Designing a minibinder for a FAS1-like dehydratase domain

The target is a FAS1-like dehydratase domain-containing protein from Chloroflexota, and the sequence used here may be just one domain of it. Its binding site combines the exposed edge of a β-strand with a neighboring helical surface, largely hydrophobic and bordered by charged residues.

Target sequence: MPPPLISSAEIGHEFGPYDVTIPNARAESYAEAVGGDESPAYGDSLAPLMVVAAALTELIEELGLFSGSLQTVHAGQEVNWSRPIKIGEKVDATGRLSAKSVRRGNHFATVSVSYTDENGVEVGTSSTTIIVTGEDL

Starting minibinder, 66 residues: GINIKLDLDFVRKLIEELVKRGIIPKEITPESLKEMFKEIKKVKDFSPEKKRQARGFAKIWLYILD

Backbone model:
Amino acid sequence: MPPPLISSAEIGHEFGPYDVTIPNARAESYAEAVGGDESPAYGDSLAPLMVVAAALTELIEELGLFSGSLQTVHAGQEVNWSRPIKIGEKVDATGRLSAKSVRRGNHFATVSVSYTDENGVEVGTSSTTIIVTGEDL
Amino acid sequence: GINIKLDLDFVRKLIEELVKRGIIPKEITPESLKEMFKEIKKVKDFSPEKKRQARGFAKIWLYILD
């Protein structure tokens, strides 16, 4: 079995682009899961953290963050949107490993993501910080 | 625009405390995250910001685990 990508990826490594377009059925399923208190009652607009979660789903799989002996902690999340993203709107997420370091046996990694619309215009960014441990690092 | 910043070290400590109290199970699942949503409202000594941090974490992981 090949080692997980997070083990070998270097700063500057690019991920994606991932299609993070959210169809109506998925947005409805998510709204049910988070309940009324957190419902984004925004008509056809998506909650920003939903789009970020869609991107993270792809990154977790590609980087192998839960494969083998790896233990991964979601340590931080930043999100900056210039405008709401709509249900069904074509959005691509392109990630980059922007930081990777070791502190007391803990491996810190930051993945920066740019979200672009169908015209290539950046509509938002996110930054995900993780702490990874395991023998295959 | 819209700006969100989550510092999830505090969320992790909250989850550990809720597990220790027997309020949610140790395993992170859609069910335990929904329980955390419900129970965080009841934690009176948590600031609104800390509650927002915990809810932000749950929003992300409910999507991912669904």

All structures and effects on binding described here are computed, and none has been tested by experiment.

In the starting model, the binder's strand and the following loop form backbone hydrogen bonds with target A75, Q77, V79 and W81. The binder's third helix lays I60, W61, Y63 and I64 against the adjoining surface. Each mutant is compared with the template, the best design so far, which at first is the starting sequence.

Mutating L to A at position 8, in the loop after the binder's strand, is predicted to be harmful. Leucine lies across target H74, A75 and G76, whereas alanine keeps the backbone hydrogen bond to A75 and touches only that residue. Binder F57 picks up contacts with H74 and G76, but apparently cannot make up for the missing side-chain surface.

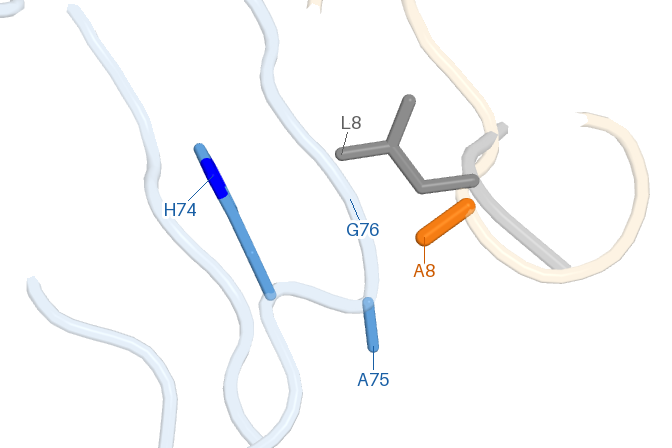
L to A at position 8, with the old side chain in gray, the new one in orange and target H74, A75 and G76 in blue. In every panel, a dashed line is a polar contact in that particular model; some don't hold up in repeat predictions, and the text doesn't count them.

With I to F at position 4, in the binder's strand, the modelled interface deteriorates. The backbone bond to target V79 survives, but the side chain shifts from target P48 and L49 to L49 and V79, and binder I60 loses touch with target Q77. The rigid ring may fit this space less well than branched isoleucine.

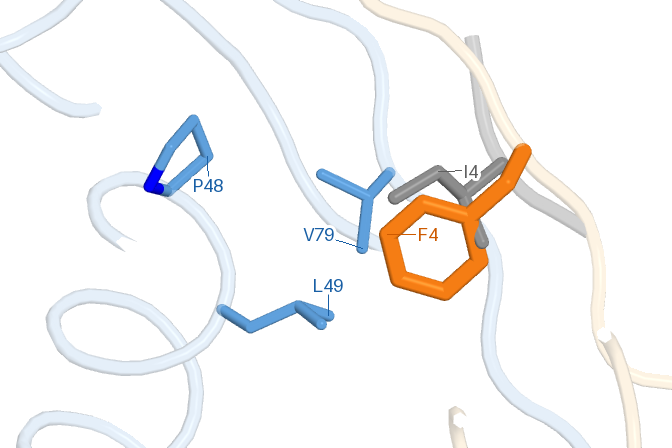
I to F at position 4, beside target P48, L49 and V79.

Changing L to F at position 8 improves the modelled interface. Phenylalanine retains all of leucine's contacts and also reaches target Q77, although binder L6 stops resting against that residue and binder D66 loses a hydrogen bond to target S29. Because target G76 has no side chain, it plausibly leaves a flat patch of backbone that suits an aromatic ring. This mutant becomes the template.

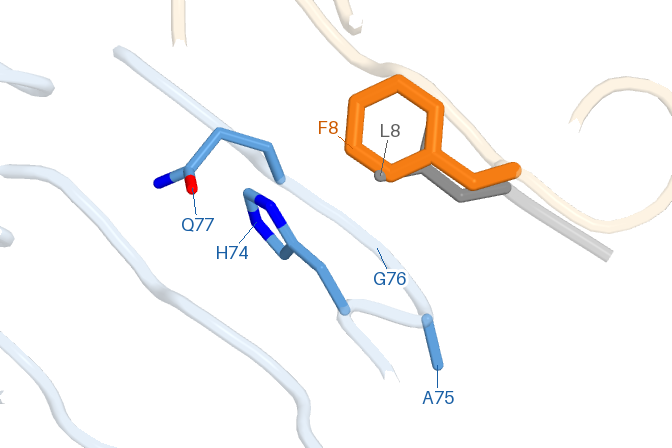
L to F at position 8, with target H74 through Q77.

The mutation F to I at position 8 is predicted to be harmful. Isoleucine still covers target H74, A75 and G76 but falls short of Q77, which binder L6 touches again. Being hydrophobic therefore seems insufficient to match the ring.

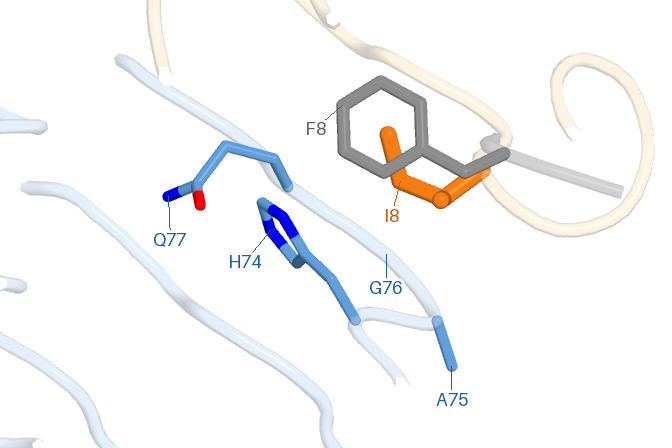
F to I at position 8, with target H74 through Q77.

In the binder's second helix, F to L at position 37 is predicted to be helpful. Phenylalanine rests against target V34, while leucine has no consistent target contact in this mutant, so the contacts do not explain the gain. The smaller residue might let the binder's helices settle more comfortably. L37 joins F8 in the template.

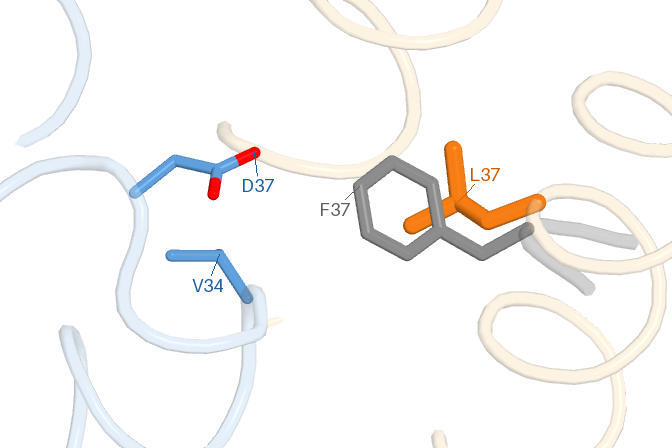
F to L at position 37, near target V34 and D37.

The modelled interface deteriorates with F to M at position 8. Like isoleucine, methionine preserves the contacts with target H74, A75 and G76 and gives up Q77; binder I60 also separates from target A53. A flexible chain appears to be a poor substitute for a broad, flat face here.

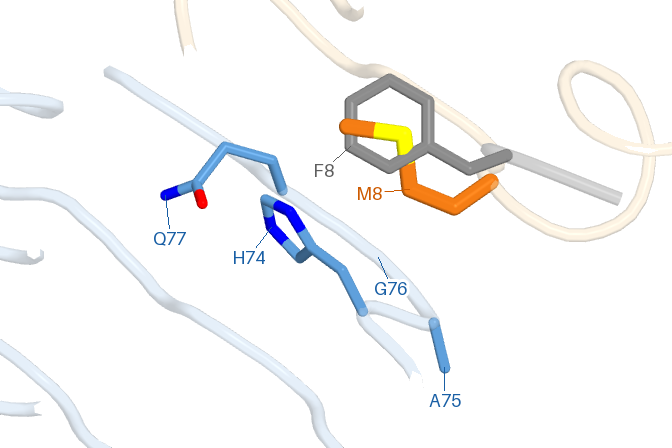
F to M at position 8, with target H74 through Q77.

In the third helix, W to Y at position 61 is predicted to be harmful. Tryptophan nestles against target I60, F66 and H74 and forms a hydrogen bond with H74. Tyrosine still touches and bonds to H74, but its smaller ring reaches neither of the other two. The lost hydrophobic contact is the likely cost.

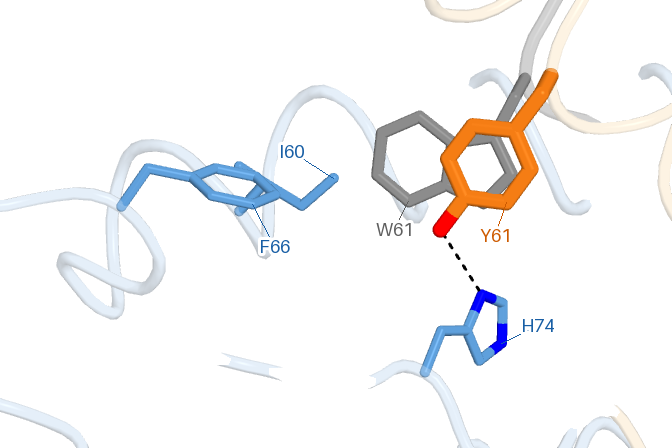
W to Y at position 61, beside target I60, F66 and H74.

At the binder's C-terminus, D to Y at position 66 makes the modelled interface deteriorate sharply. Aspartate only grazes target R26 in this comparison, although the two form a salt bridge in the starting model. Tyrosine lies against target S29 and A33 instead, and the salt bridge between binder K5 and target E78 disappears. Removing a negative charge near an arginine may outweigh the added packing.

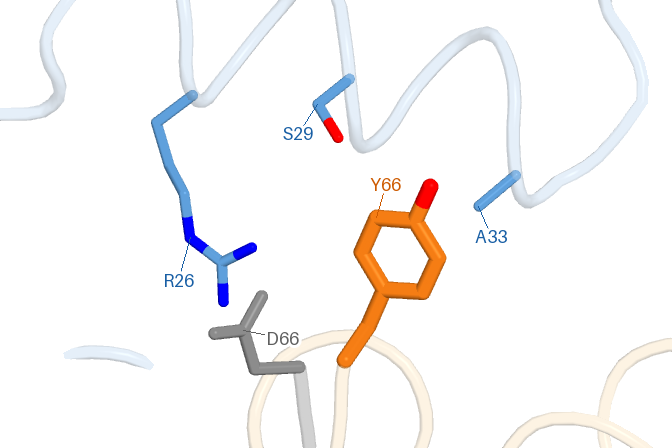
D to Y at position 66, near target R26, S29 and A33.

With D to L at position 9, in the loop after the strand, the modelled interface improves. Aspartate has no lasting contact with the target, whereas leucine settles against target A75. A nonpolar side chain probably extends the hydrophobic patch begun by binder F8, without the cost of stripping water from a charge. The template now carries F8, L9 and L37.

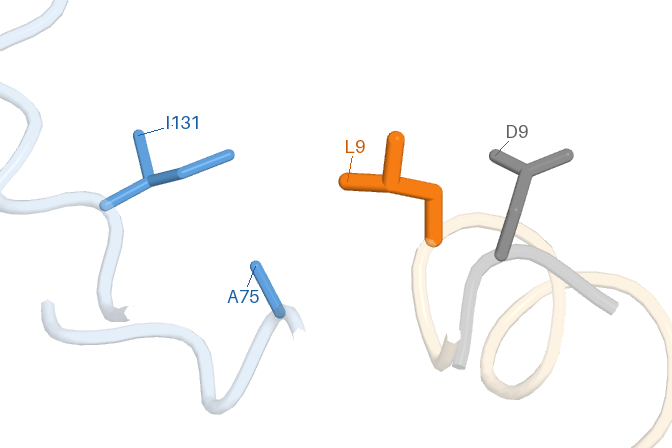
D to L at position 9, near target A75 and I131.

Near the start of the strand, I to W at position 2 is predicted to be harmful. Tryptophan keeps isoleucine's contacts with target P48 and W81, including the backbone bond to W81, and adds target Y42 and P84. These contacts offer no clear reason for the decline, and they show that touching more residues need not improve a design.

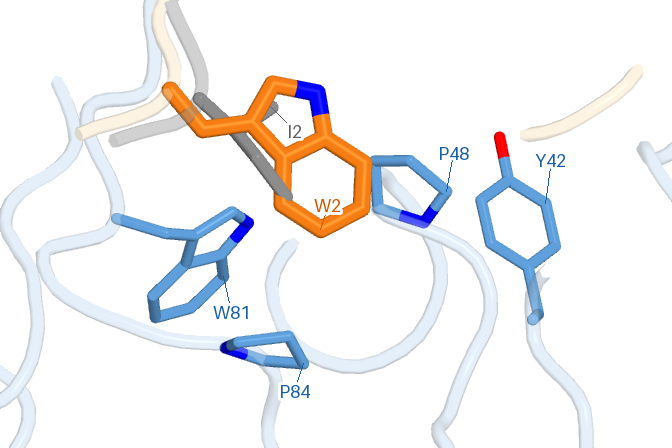
I to W at position 2, among target Y42, P48, W81 and P84.

Mutating W to F at position 61 is predicted to be very harmful. Phenylalanine touches only target H74, losing target I60 and F66, and its ring has no polar group to maintain the hydrogen bond. Neighboring binder I60 also loses H74. Both the reach and the polar nitrogen of tryptophan may therefore matter.

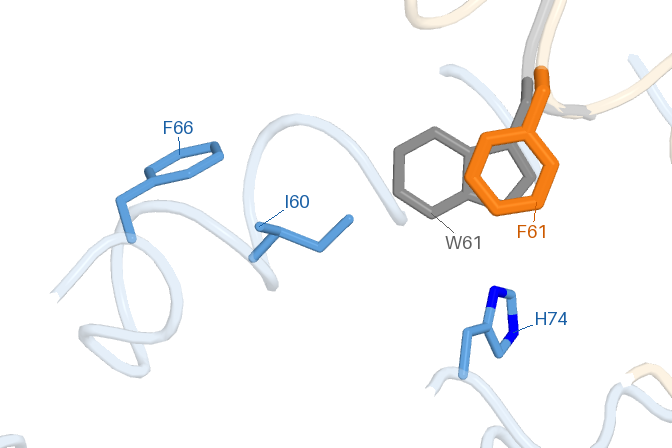
W to F at position 61, beside target I60, F66 and H74.

The modelled interface deteriorates markedly with K to H at position 59, in the third helix. In the template, lysine forms salt bridges with target D37 and E38, touches target L49 and bonds through its backbone to target Y30. Histidine makes hydrogen bonds to Y30 and E38 but neither salt bridge, as expected of a shorter, mostly neutral residue. A new bridge from binder R55 to E38 does not appear to compensate.

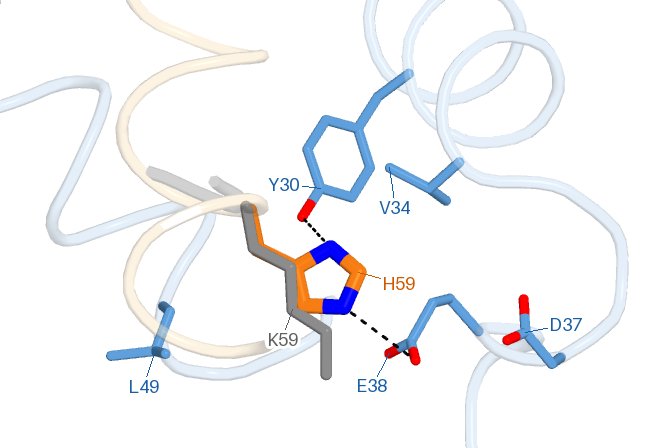
K to H at position 59, among target Y30, V34, D37, E38 and L49.

Changing W to H at position 61 is predicted to be strongly harmful. Histidine keeps both the contact and the hydrogen bond with target H74 but cannot span to target I60 and F66. Together with the tyrosine mutant, this suggests that the hydrogen bond is not enough without tryptophan's large hydrophobic surface.

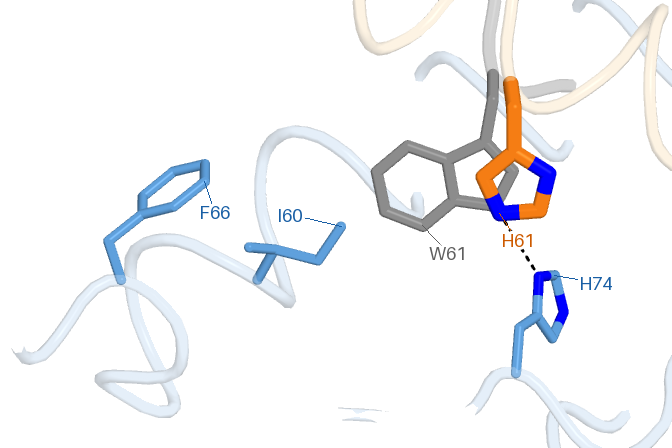
W to H at position 61, beside target I60, F66 and H74.

The strand mutation N to R at position 3 is predicted to be harmless, with no clear benefit either. Both side chains merely brush target V79 and N80, which may be why the added length and charge matter so little. The template keeps asparagine.

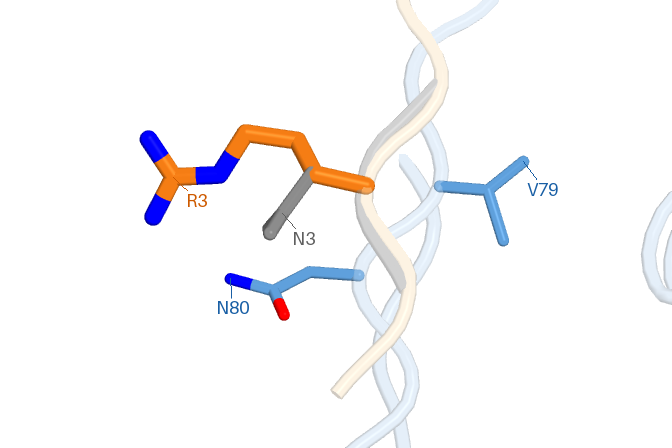
N to R at position 3, near target V79 and N80.

With L to E at position 14, in the first helix, the modelled interface deteriorates. Neither residue consistently touches the target, so direct contacts cannot account for this. One possibility is that leucine supports the binder's own fold in a way that charged glutamate cannot.

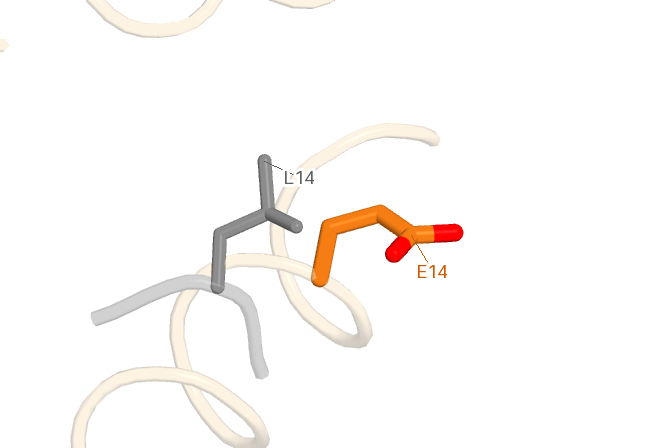
L to E at position 14, with no target residue close enough to be drawn.

The mutation I to K at position 4 is predicted to be harmful. Lysine meets the same target residues as the template's isoleucine, P48, L49 and V79, and retains the backbone bond. The likely difference is chemical: these neighbors are all nonpolar and offer no partner for a positive charge.

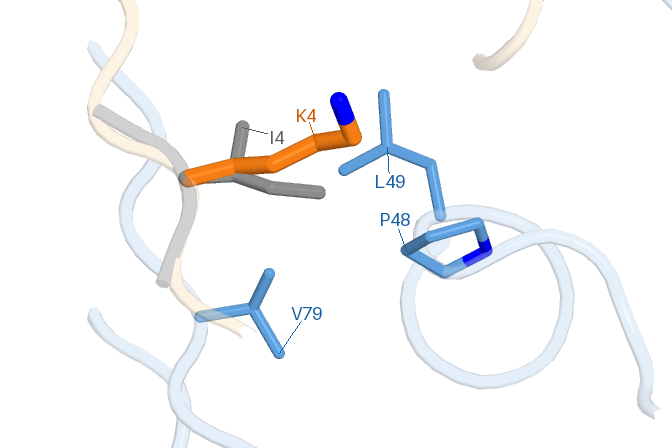
I to K at position 4, beside target P48, L49 and V79.

At the end of the strand, D to I at position 7 causes the modelled interface to deteriorate. Aspartate makes only glancing contact with target A75, and isoleucine does little more with A75 and G76. Such marginal contacts leave the result unexplained, though a hydrophobic residue would be expected to gain little where it buries so little surface.

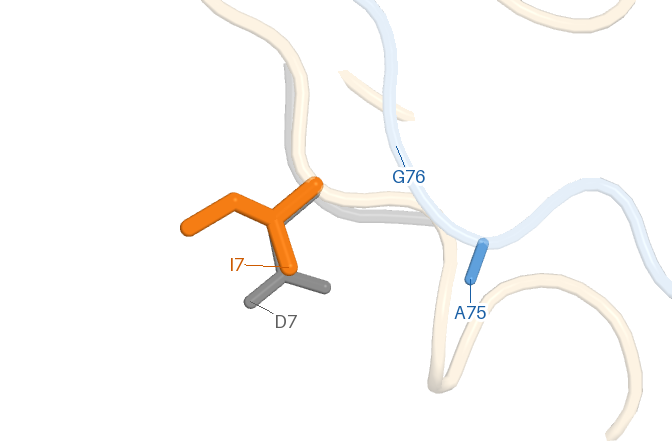
D to I at position 7, near target A75 and G76.

Mutating K to L at position 59 is predicted to be highly harmful. Leucine preserves the backbone bond to target Y30 and leans against target V34, but the salt bridges to target D37 and E38 vanish. Binder R55 switches from D37 to E38. As with histidine, the acidic loop seems to be left short of positive charge.

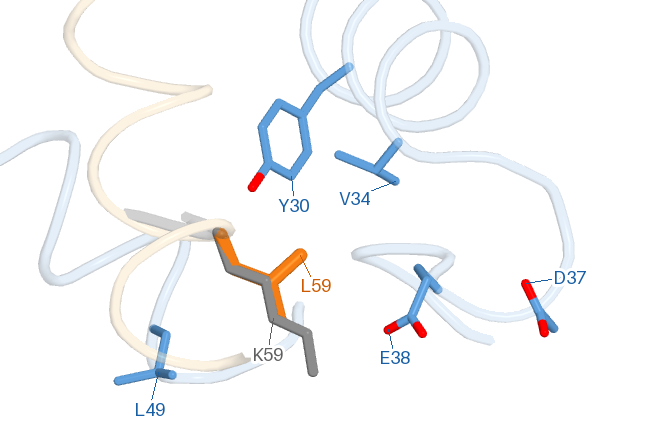
K to L at position 59, among target Y30, V34, D37, E38 and L49.

The modelled interface deteriorates greatly with L to P at position 9. Leucine's packing against target A75 dwindles to a faint touch. Proline also restricts the backbone and lacks an amide hydrogen, so it may distort the loop that positions binder F8.

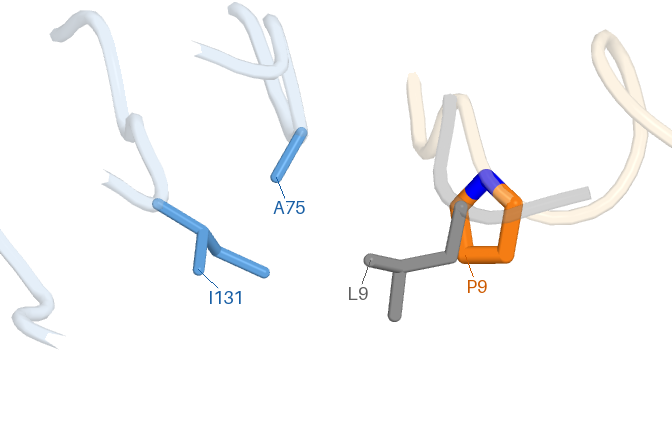
L to P at position 9, near target A75 and I131.

The best design overall carries three mutations: L to F at position 8, D to L at position 9 and F to L at position 37. Its interface is confidently predicted and, in the models, greatly improved over the start. In this complex, binder L37 does rest against target V34.

Final sequence: GINIKLDFLFVRKLIEELVKRGIIPKEITPESLKEMLKEIKKVKDFSPEKKRQARGFAKIWLYILD

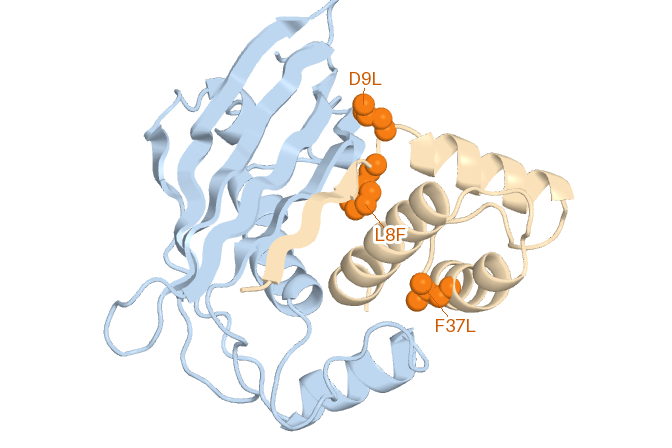
The whole final complex, with the target in pale blue, the binder in pale orange and the side chains that differ from the start as orange spheres.

For this target, the predictions favor a binder that pairs its backbone with the strand edge from target A75 to W81 and covers the nearby surface with well-fitted hydrophobic side chains. Among the residues tried, that means isoleucine at binder positions 2 and 4, phenylalanine at 8 and leucine at 9, with leucine also preferred at 37. On the third helix, they favor tryptophan at 61 to span target I60, F66 and H74, and lysine at 59 to pair with target D37 and E38. Aspartate is preferred to tyrosine at 66, near target R26. Binder I60, Y63 and I64 add broad packing and binder K5 pairs with target E78, although no mutant tests these positions.

The predictions disfavor bulky aromatics at binder positions 2 and 4, a positive charge at 4, nonaromatic residues at 8, proline at 9, smaller rings at 61 and loss of the charge at 59. They also favor keeping binder D7 and L14, even though these residues make little or no contact with the target.